User: The target is a bacterial YcfA family protein: MSPRLPNITAKEAASAFAKAGFKLVGQRGSHARMKNAEGVQIVIPMHTGDIKRPLLKAAIKQAGLTETEFRKLL
The starting binder is a nanobody: EVQLQASGGGLVQAGGSLRLSCAASGSDFLVLAWAWYRQSPGKERELVAKSRFGSTTYADSVKGRFTISNDAAKNTVDLQMNSLKPEDTAVYYCNADLWRLRNGRVVNANVWGQGTQVTVSS
Where does it sit?

Model: On a patch formed by the target's helix from A10 to K19, strands carrying L24, Q27 and A32, and loop residues including S30 and M46. All three binder CDRs take part. The structures here are computed, and every verdict on binding is a prediction from a modelled interface, not a measurement. Numbering is sequential along each chain, not by an antibody scheme.

User: Taking the starting binder as the reference, does R100E in its CDR3 improve binding?

Model: No, it is predicted to be roughly neutral. R100 has no consistent contact, and the glutamate only grazes the target's L24, which may be why reversing the charge matters so little. The reference stays.

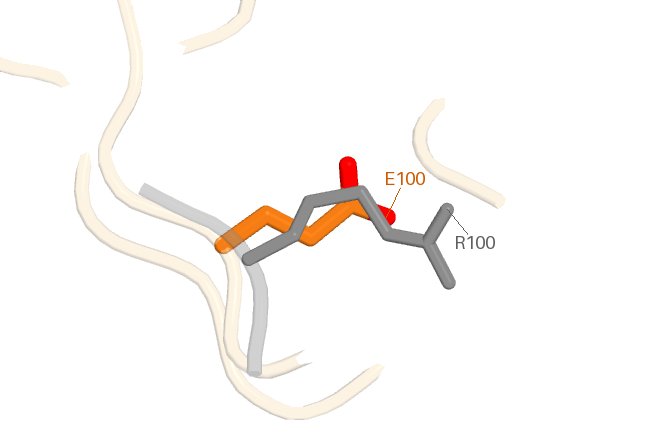
R100E, with no target residue near enough to draw; close-ups show the old side chain in gray, the new in orange and target residues in blue. Dashes in these pictures mark polar contacts in a single prediction; the text goes by what most predictions agree on, which may be fewer bonds.

User: True or false: the W99E variant, also in CDR3, binds less tightly than the reference.

Model: True, it is predicted to bind far less tightly. W99 rests against the target's A10, K11, A14, L24 and M46, and with glutamate no reliable pose emerges. A small, charged side chain probably cannot cover that largely nonpolar surface.

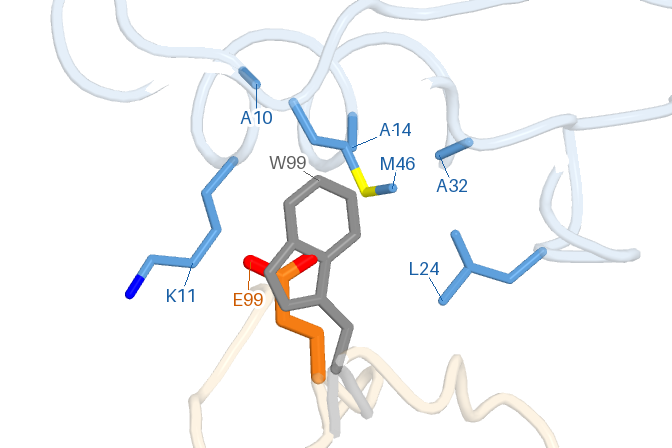
W99E laid onto the reference pose, near target A10, K11, A14, L24 and M46.

User: Do D28F in CDR1 and N108T in CDR3 together give the target a stronger partner?

Model: No, a much weaker one is predicted, with no dependable pose. D28 only brushes the target's K23 and L24, and N108 its K11. Polar groups may suit those lysines better, but neither substitution can be blamed alone.

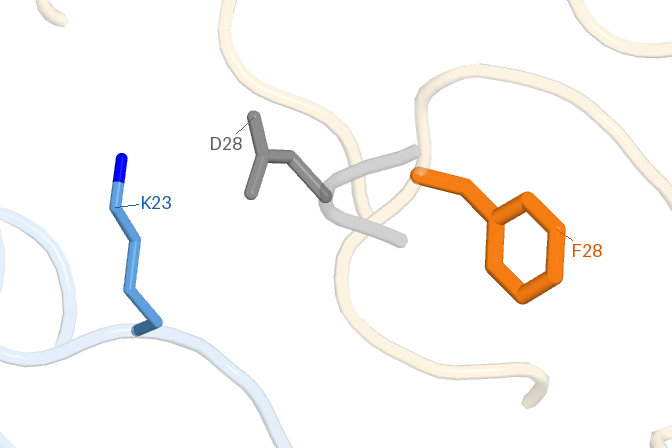
D28F laid onto the reference pose, beside target K23.

User: Up, down or flat: how does F29A in CDR1 with L101Q in CDR3 affect binding?

Model: Flat, by prediction. F29 has only a faint contact with the target's L24, which alanine loses. L101 leans on the target's A18, whereas glutamine lies against K23 and hydrogen-bonds to the backbone of F22 and L24. This looks like an even trade, and the pair is not kept.

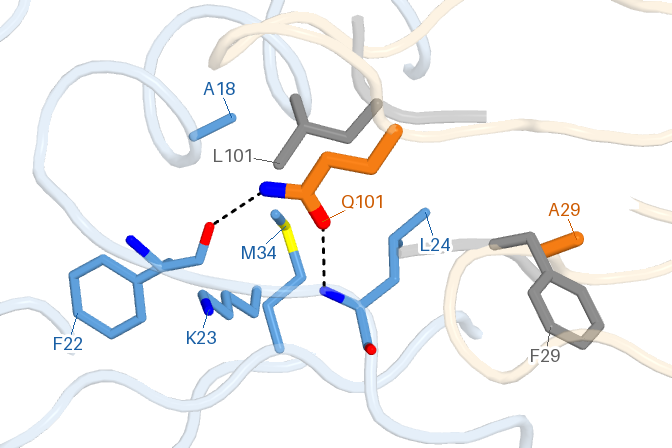
L101Q and F29A, with target A18, F22, K23 and L24.

User: How would binding shift if the binder took on V106S in CDR3?

Model: It is expected to weaken sharply. V106 fits against the target's K11 and A14, and its backbone hydrogen-bonds to S15. Serine has the same backbone yet yields no convincing pose, suggesting that valine's nonpolar bulk is what holds this stretch against the helix.

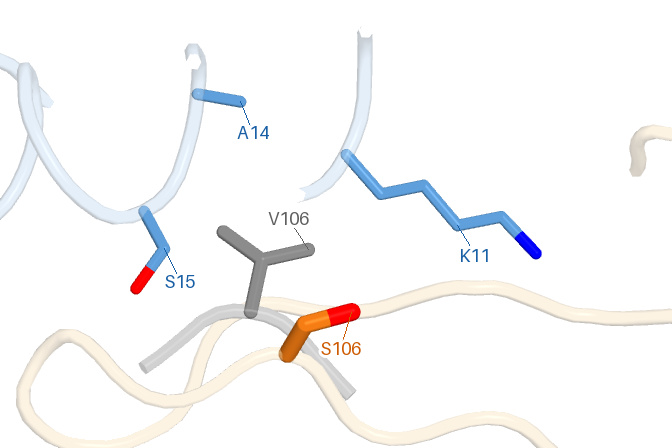
V106S, with target K11, A14 and S15.

User: Does T57Y in CDR2 with L101E improve binding?

Model: No, predicted binding is worse, and the pose becomes uncertain. T57 has no lasting contact, while L101 touches the target's A18. Since glutamine is tolerated at 101 in another pair, glutamate's charge is a likelier problem than polarity alone, though the tyrosine could also be responsible.

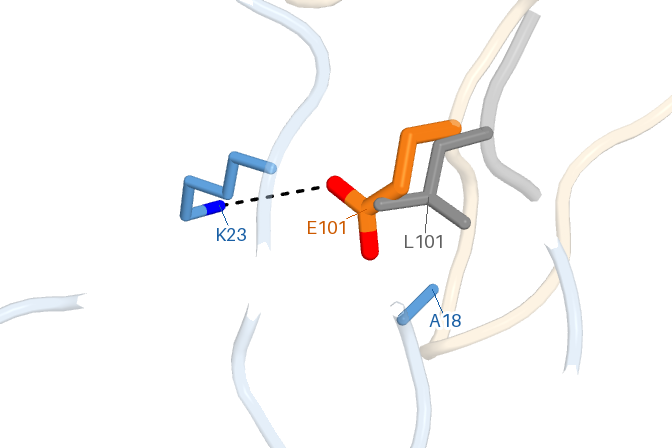
L101E, with target A18 and K23.

User: True or false: the F53I variant, in CDR2, binds less tightly than the reference.

Model: False; predicted binding is roughly equal. F53 meets the target's Q27, S30 and M46, while isoleucine meets G29 instead. The binder's D28 also gains a salt bridge to the target's K23, which may compensate. F53 stays, but its ring appears replaceable.

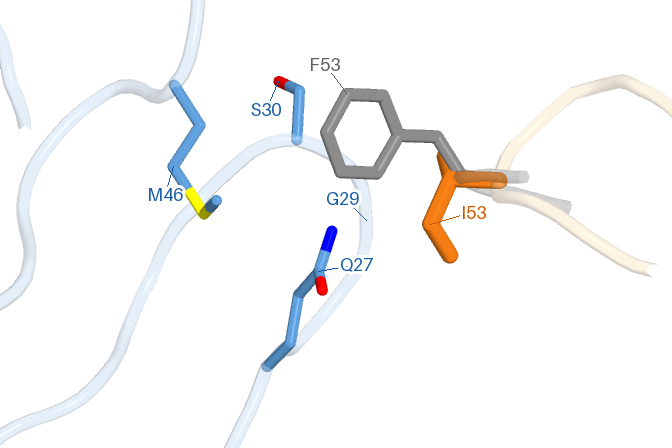
F53I, with target Q27, G29, S30 and M46.

User: Do V106E and V107Y in CDR3 make a stronger partner?

Model: No, a far weaker one in the prediction, with no trustworthy pose. V107 has no regular contact, but V106 sits on the target's K11 and A14. Losing that nonpolar fit would agree with the serine result, although the tyrosine's part cannot be separated.

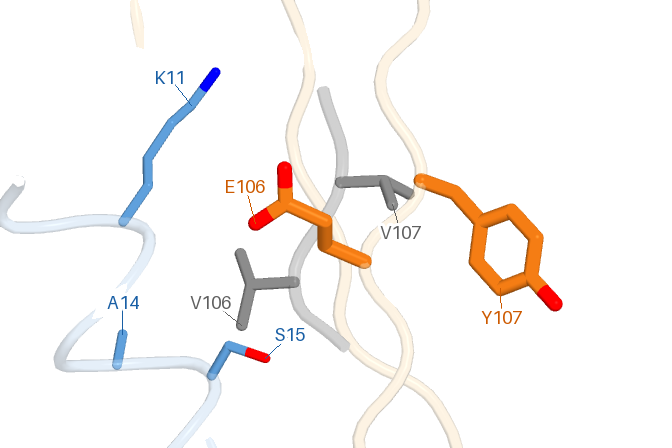
V106E and V107Y, with target K11, A14 and S15.

User: Up, down or flat for L32I in CDR1 with R105F in CDR3?

Model: Predicted binding is flat. Isoleucine keeps leucine's contact with the target's M46. R105 lies near the target's K19, positive beside positive, and phenylalanine rests against that lysine instead. Removing the repulsion seems helpful in principle, but the pair brings no net gain and is dropped.

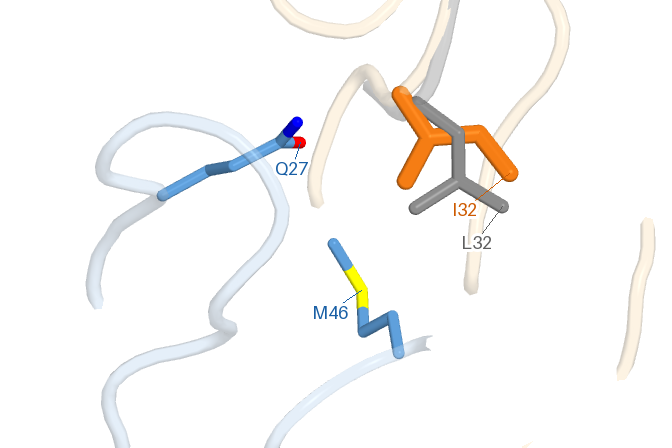
L32I, with target Q27 and M46.

User: How would binding shift with G104L in CDR3?

Model: It is predicted to strengthen, and this variant becomes the reference. Glycine and leucine both merely skim the target's S15, A18 and K19, so the contacts do not explain the gain. Replacing a flexible glycine may steady the loop.

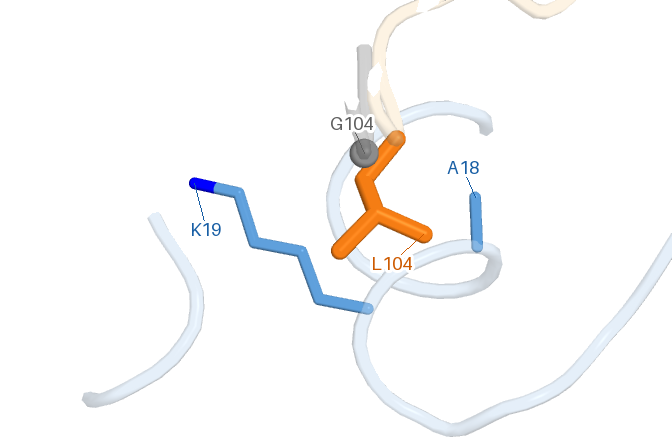
G104L, with target A18 and K19.

User: Does L30F in CDR1 improve binding?

Model: No, it makes predicted binding much worse. In the reference, L30 lies on the target's L24, G26 and A32. Phenylalanine keeps A32 but otherwise moves to Q27, H31 and M46, and the binder's L32 loses its own contact with M46. The ring probably crowds the space and disturbs its neighbour.

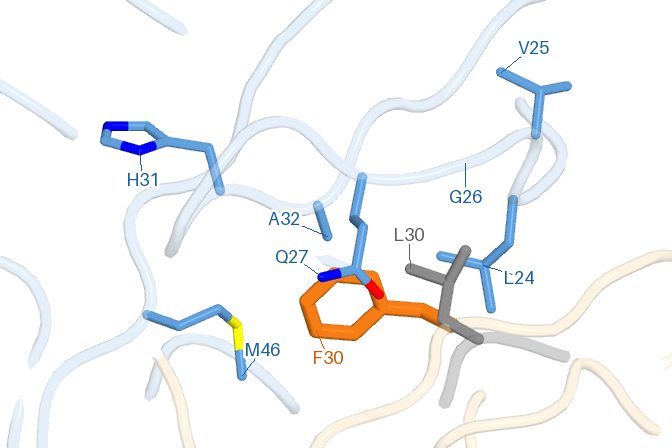
L30F, with target L24, G26, Q27, H31, A32 and M46.

User: True or false: the variant with L30A and L101I binds less tightly than the reference.

Model: False; it is predicted to bind more tightly, and both substitutions join G104L in the reference. Alanine keeps only the target's G26 from leucine's contacts. Isoleucine at 101 adds the target's L24 to A18 and K23, and the binder's W99 now reaches the target's I44. Less bulk in CDR1 may let CDR3 settle closer, but the credit belongs to the pair.

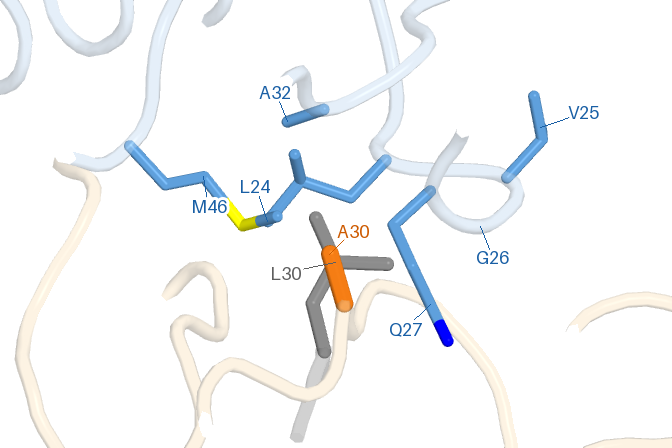
L30A, with target L24, G26, Q27 and A32.

User: Does L32Y give the target a stronger partner?

Model: No, a far weaker one is predicted. The binder's L32 rests on the target's M46, whereas tyrosine ends up against A18, G21, F22 and K23 in a different pose altogether. The larger, polar-tipped ring probably does not fit where leucine and isoleucine do.

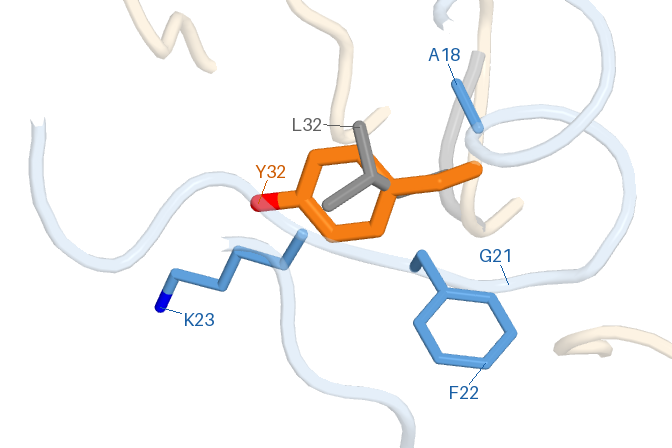
L32Y, with the old binder laid onto the new pose, near target A18, G21, F22 and K23.

User: Up, down or flat for W99F with R105K?

Model: Steeply down in the prediction, with no credible pose. W99 now spans the target's A10, K11, L24, A32, I44 and M46. Lysine at 105 preserves the positive charge that sits near the target's K19, so the smaller ring is the likelier cause, though this pair cannot prove it.

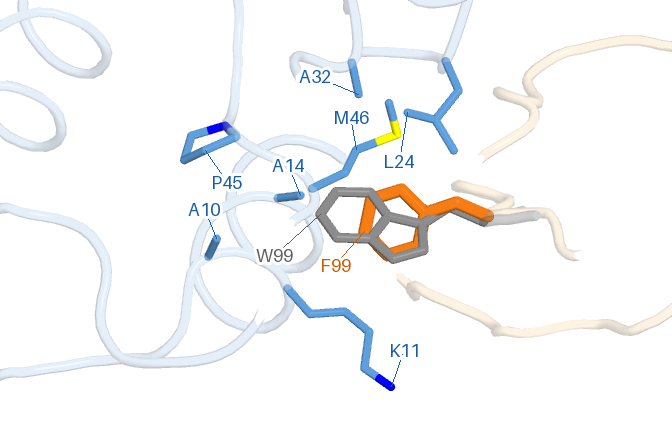
W99F laid onto the reference pose, near target A10, K11, L24, A32 and M46.

User: How would binding shift with W99Q alone?

Model: It is expected to weaken greatly, and again the model finds no firm pose. Glutamine is uncharged, so charge alone is unlikely to explain the glutamate result. The pocket around the target's L24, I44 and M46 seems to need tryptophan's broad nonpolar face.

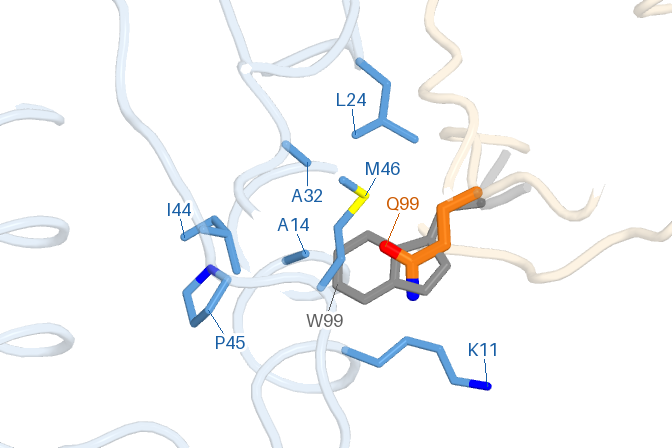
W99Q laid onto the reference pose, near target K11, L24, A32, I44 and M46.

User: Does N108D improve binding?

Model: Yes, it is predicted to, and it enters the reference. Asparagine hardly reaches the target's K11, while aspartate, of similar shape but negative, forms a salt bridge with it, the likely source of the gain. The binder's D28 also picks up a hydrogen bond to the target's L24 backbone, and its V31 meets the target's Q27.

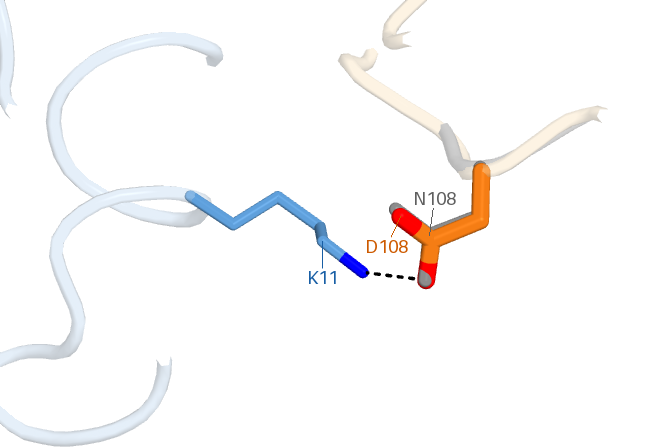
N108D, with target K11.

User: True or false: the L104N variant binds less tightly than the reference.

Model: False; computed binding is about equal, so leucine stays. Leucine skims the target's S15, A18 and K19, and asparagine settles against K19. With a polar residue doing as well, the earlier gain may come from replacing glycine rather than from hydrophobic contact.

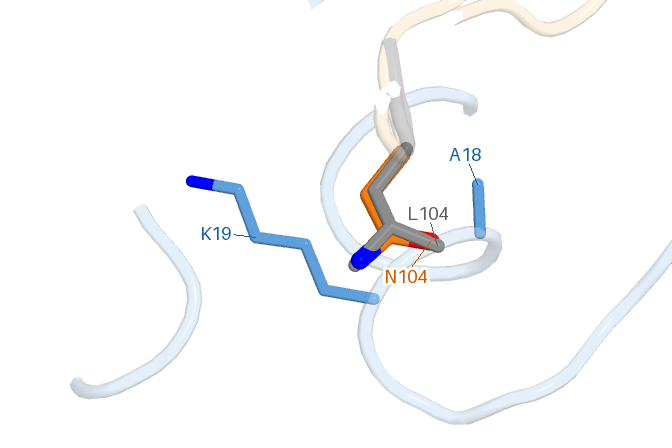
L104N, with target A18 and K19.

User: Does V106I make a stronger partner?

Model: No, an equivalent one is predicted, and valine stays. Isoleucine keeps the contacts with the target's K11 and A14 and the backbone hydrogen bond to S15, while adding packing against S15 and L24. Either branched, nonpolar side chain seems sufficient.

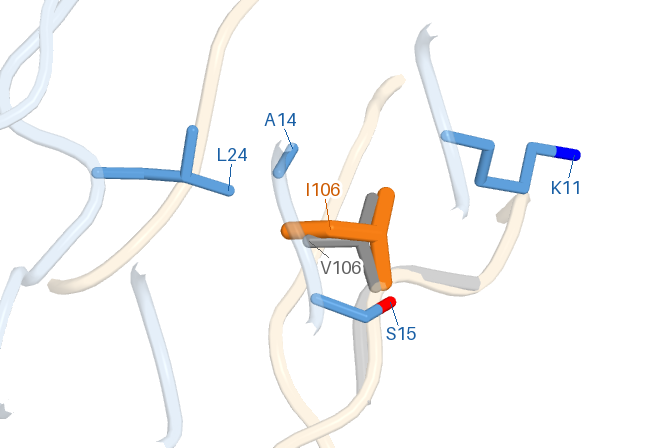
V106I, with target K11, A14, S15 and L24.

User: Up, down or flat for A30K?

Model: Far down, by prediction, with no reliable pose. In the current reference, the binder's A30 tucks against the target's A32. A long, charged lysine probably has no room there, in keeping with the phenylalanine result.

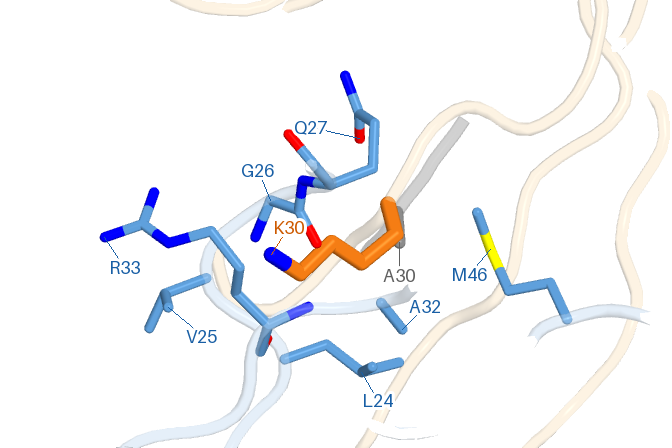
A30K laid onto the reference pose, near target L24, G26, Q27, A32 and R33.

User: Which design comes out best?

Model: The one carrying L30A, L101I, G104L and N108D. It is predicted to bind far better than the starting binder, with a confidently modelled interface.
Its sequence is: EVQLQASGGGLVQAGGSLRLSCAASGSDFAVLAWAWYRQSPGKERELVAKSRFGSTTYADSVKGRFTISNDAAKNTVDLQMNSLKPEDTAVYYCNADLWRIRNLRVVDANVWGQGTQVTVSS

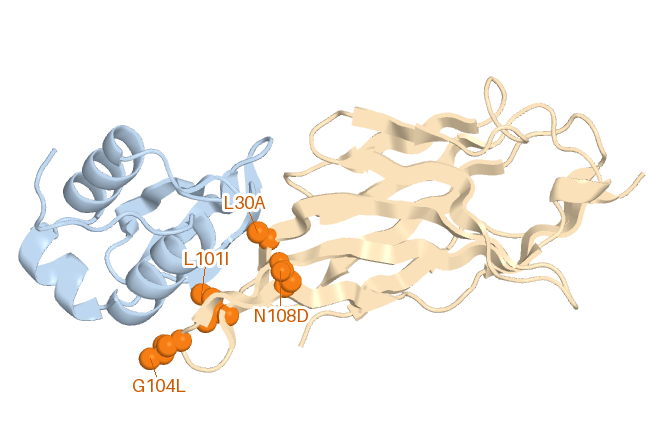
The final complex, with the target pale blue, the binder pale orange and side chains that differ from the start as orange spheres.

User: What does this target want from a binder?

Model: The predictions favor a nonpolar core supplied by CDR3. The binder's W99 fills the pocket between the target's helix and its L24, I44 and M46, and valine or isoleucine at 106 lies along the helix. Isoleucine at 101, covering the target's A18, K23 and L24, does well when paired with alanine at 30. Leucine or isoleucine at 32 suits the target's M46.

At the rim, they favor aspartate at 108 opposite the target's K11, and leucine or asparagine over glycine at 104. Positions 53 and 100 look more forgiving. They disfavor replacing W99, putting a polar side chain at 106, a ring or lysine at 30, or tyrosine at 32.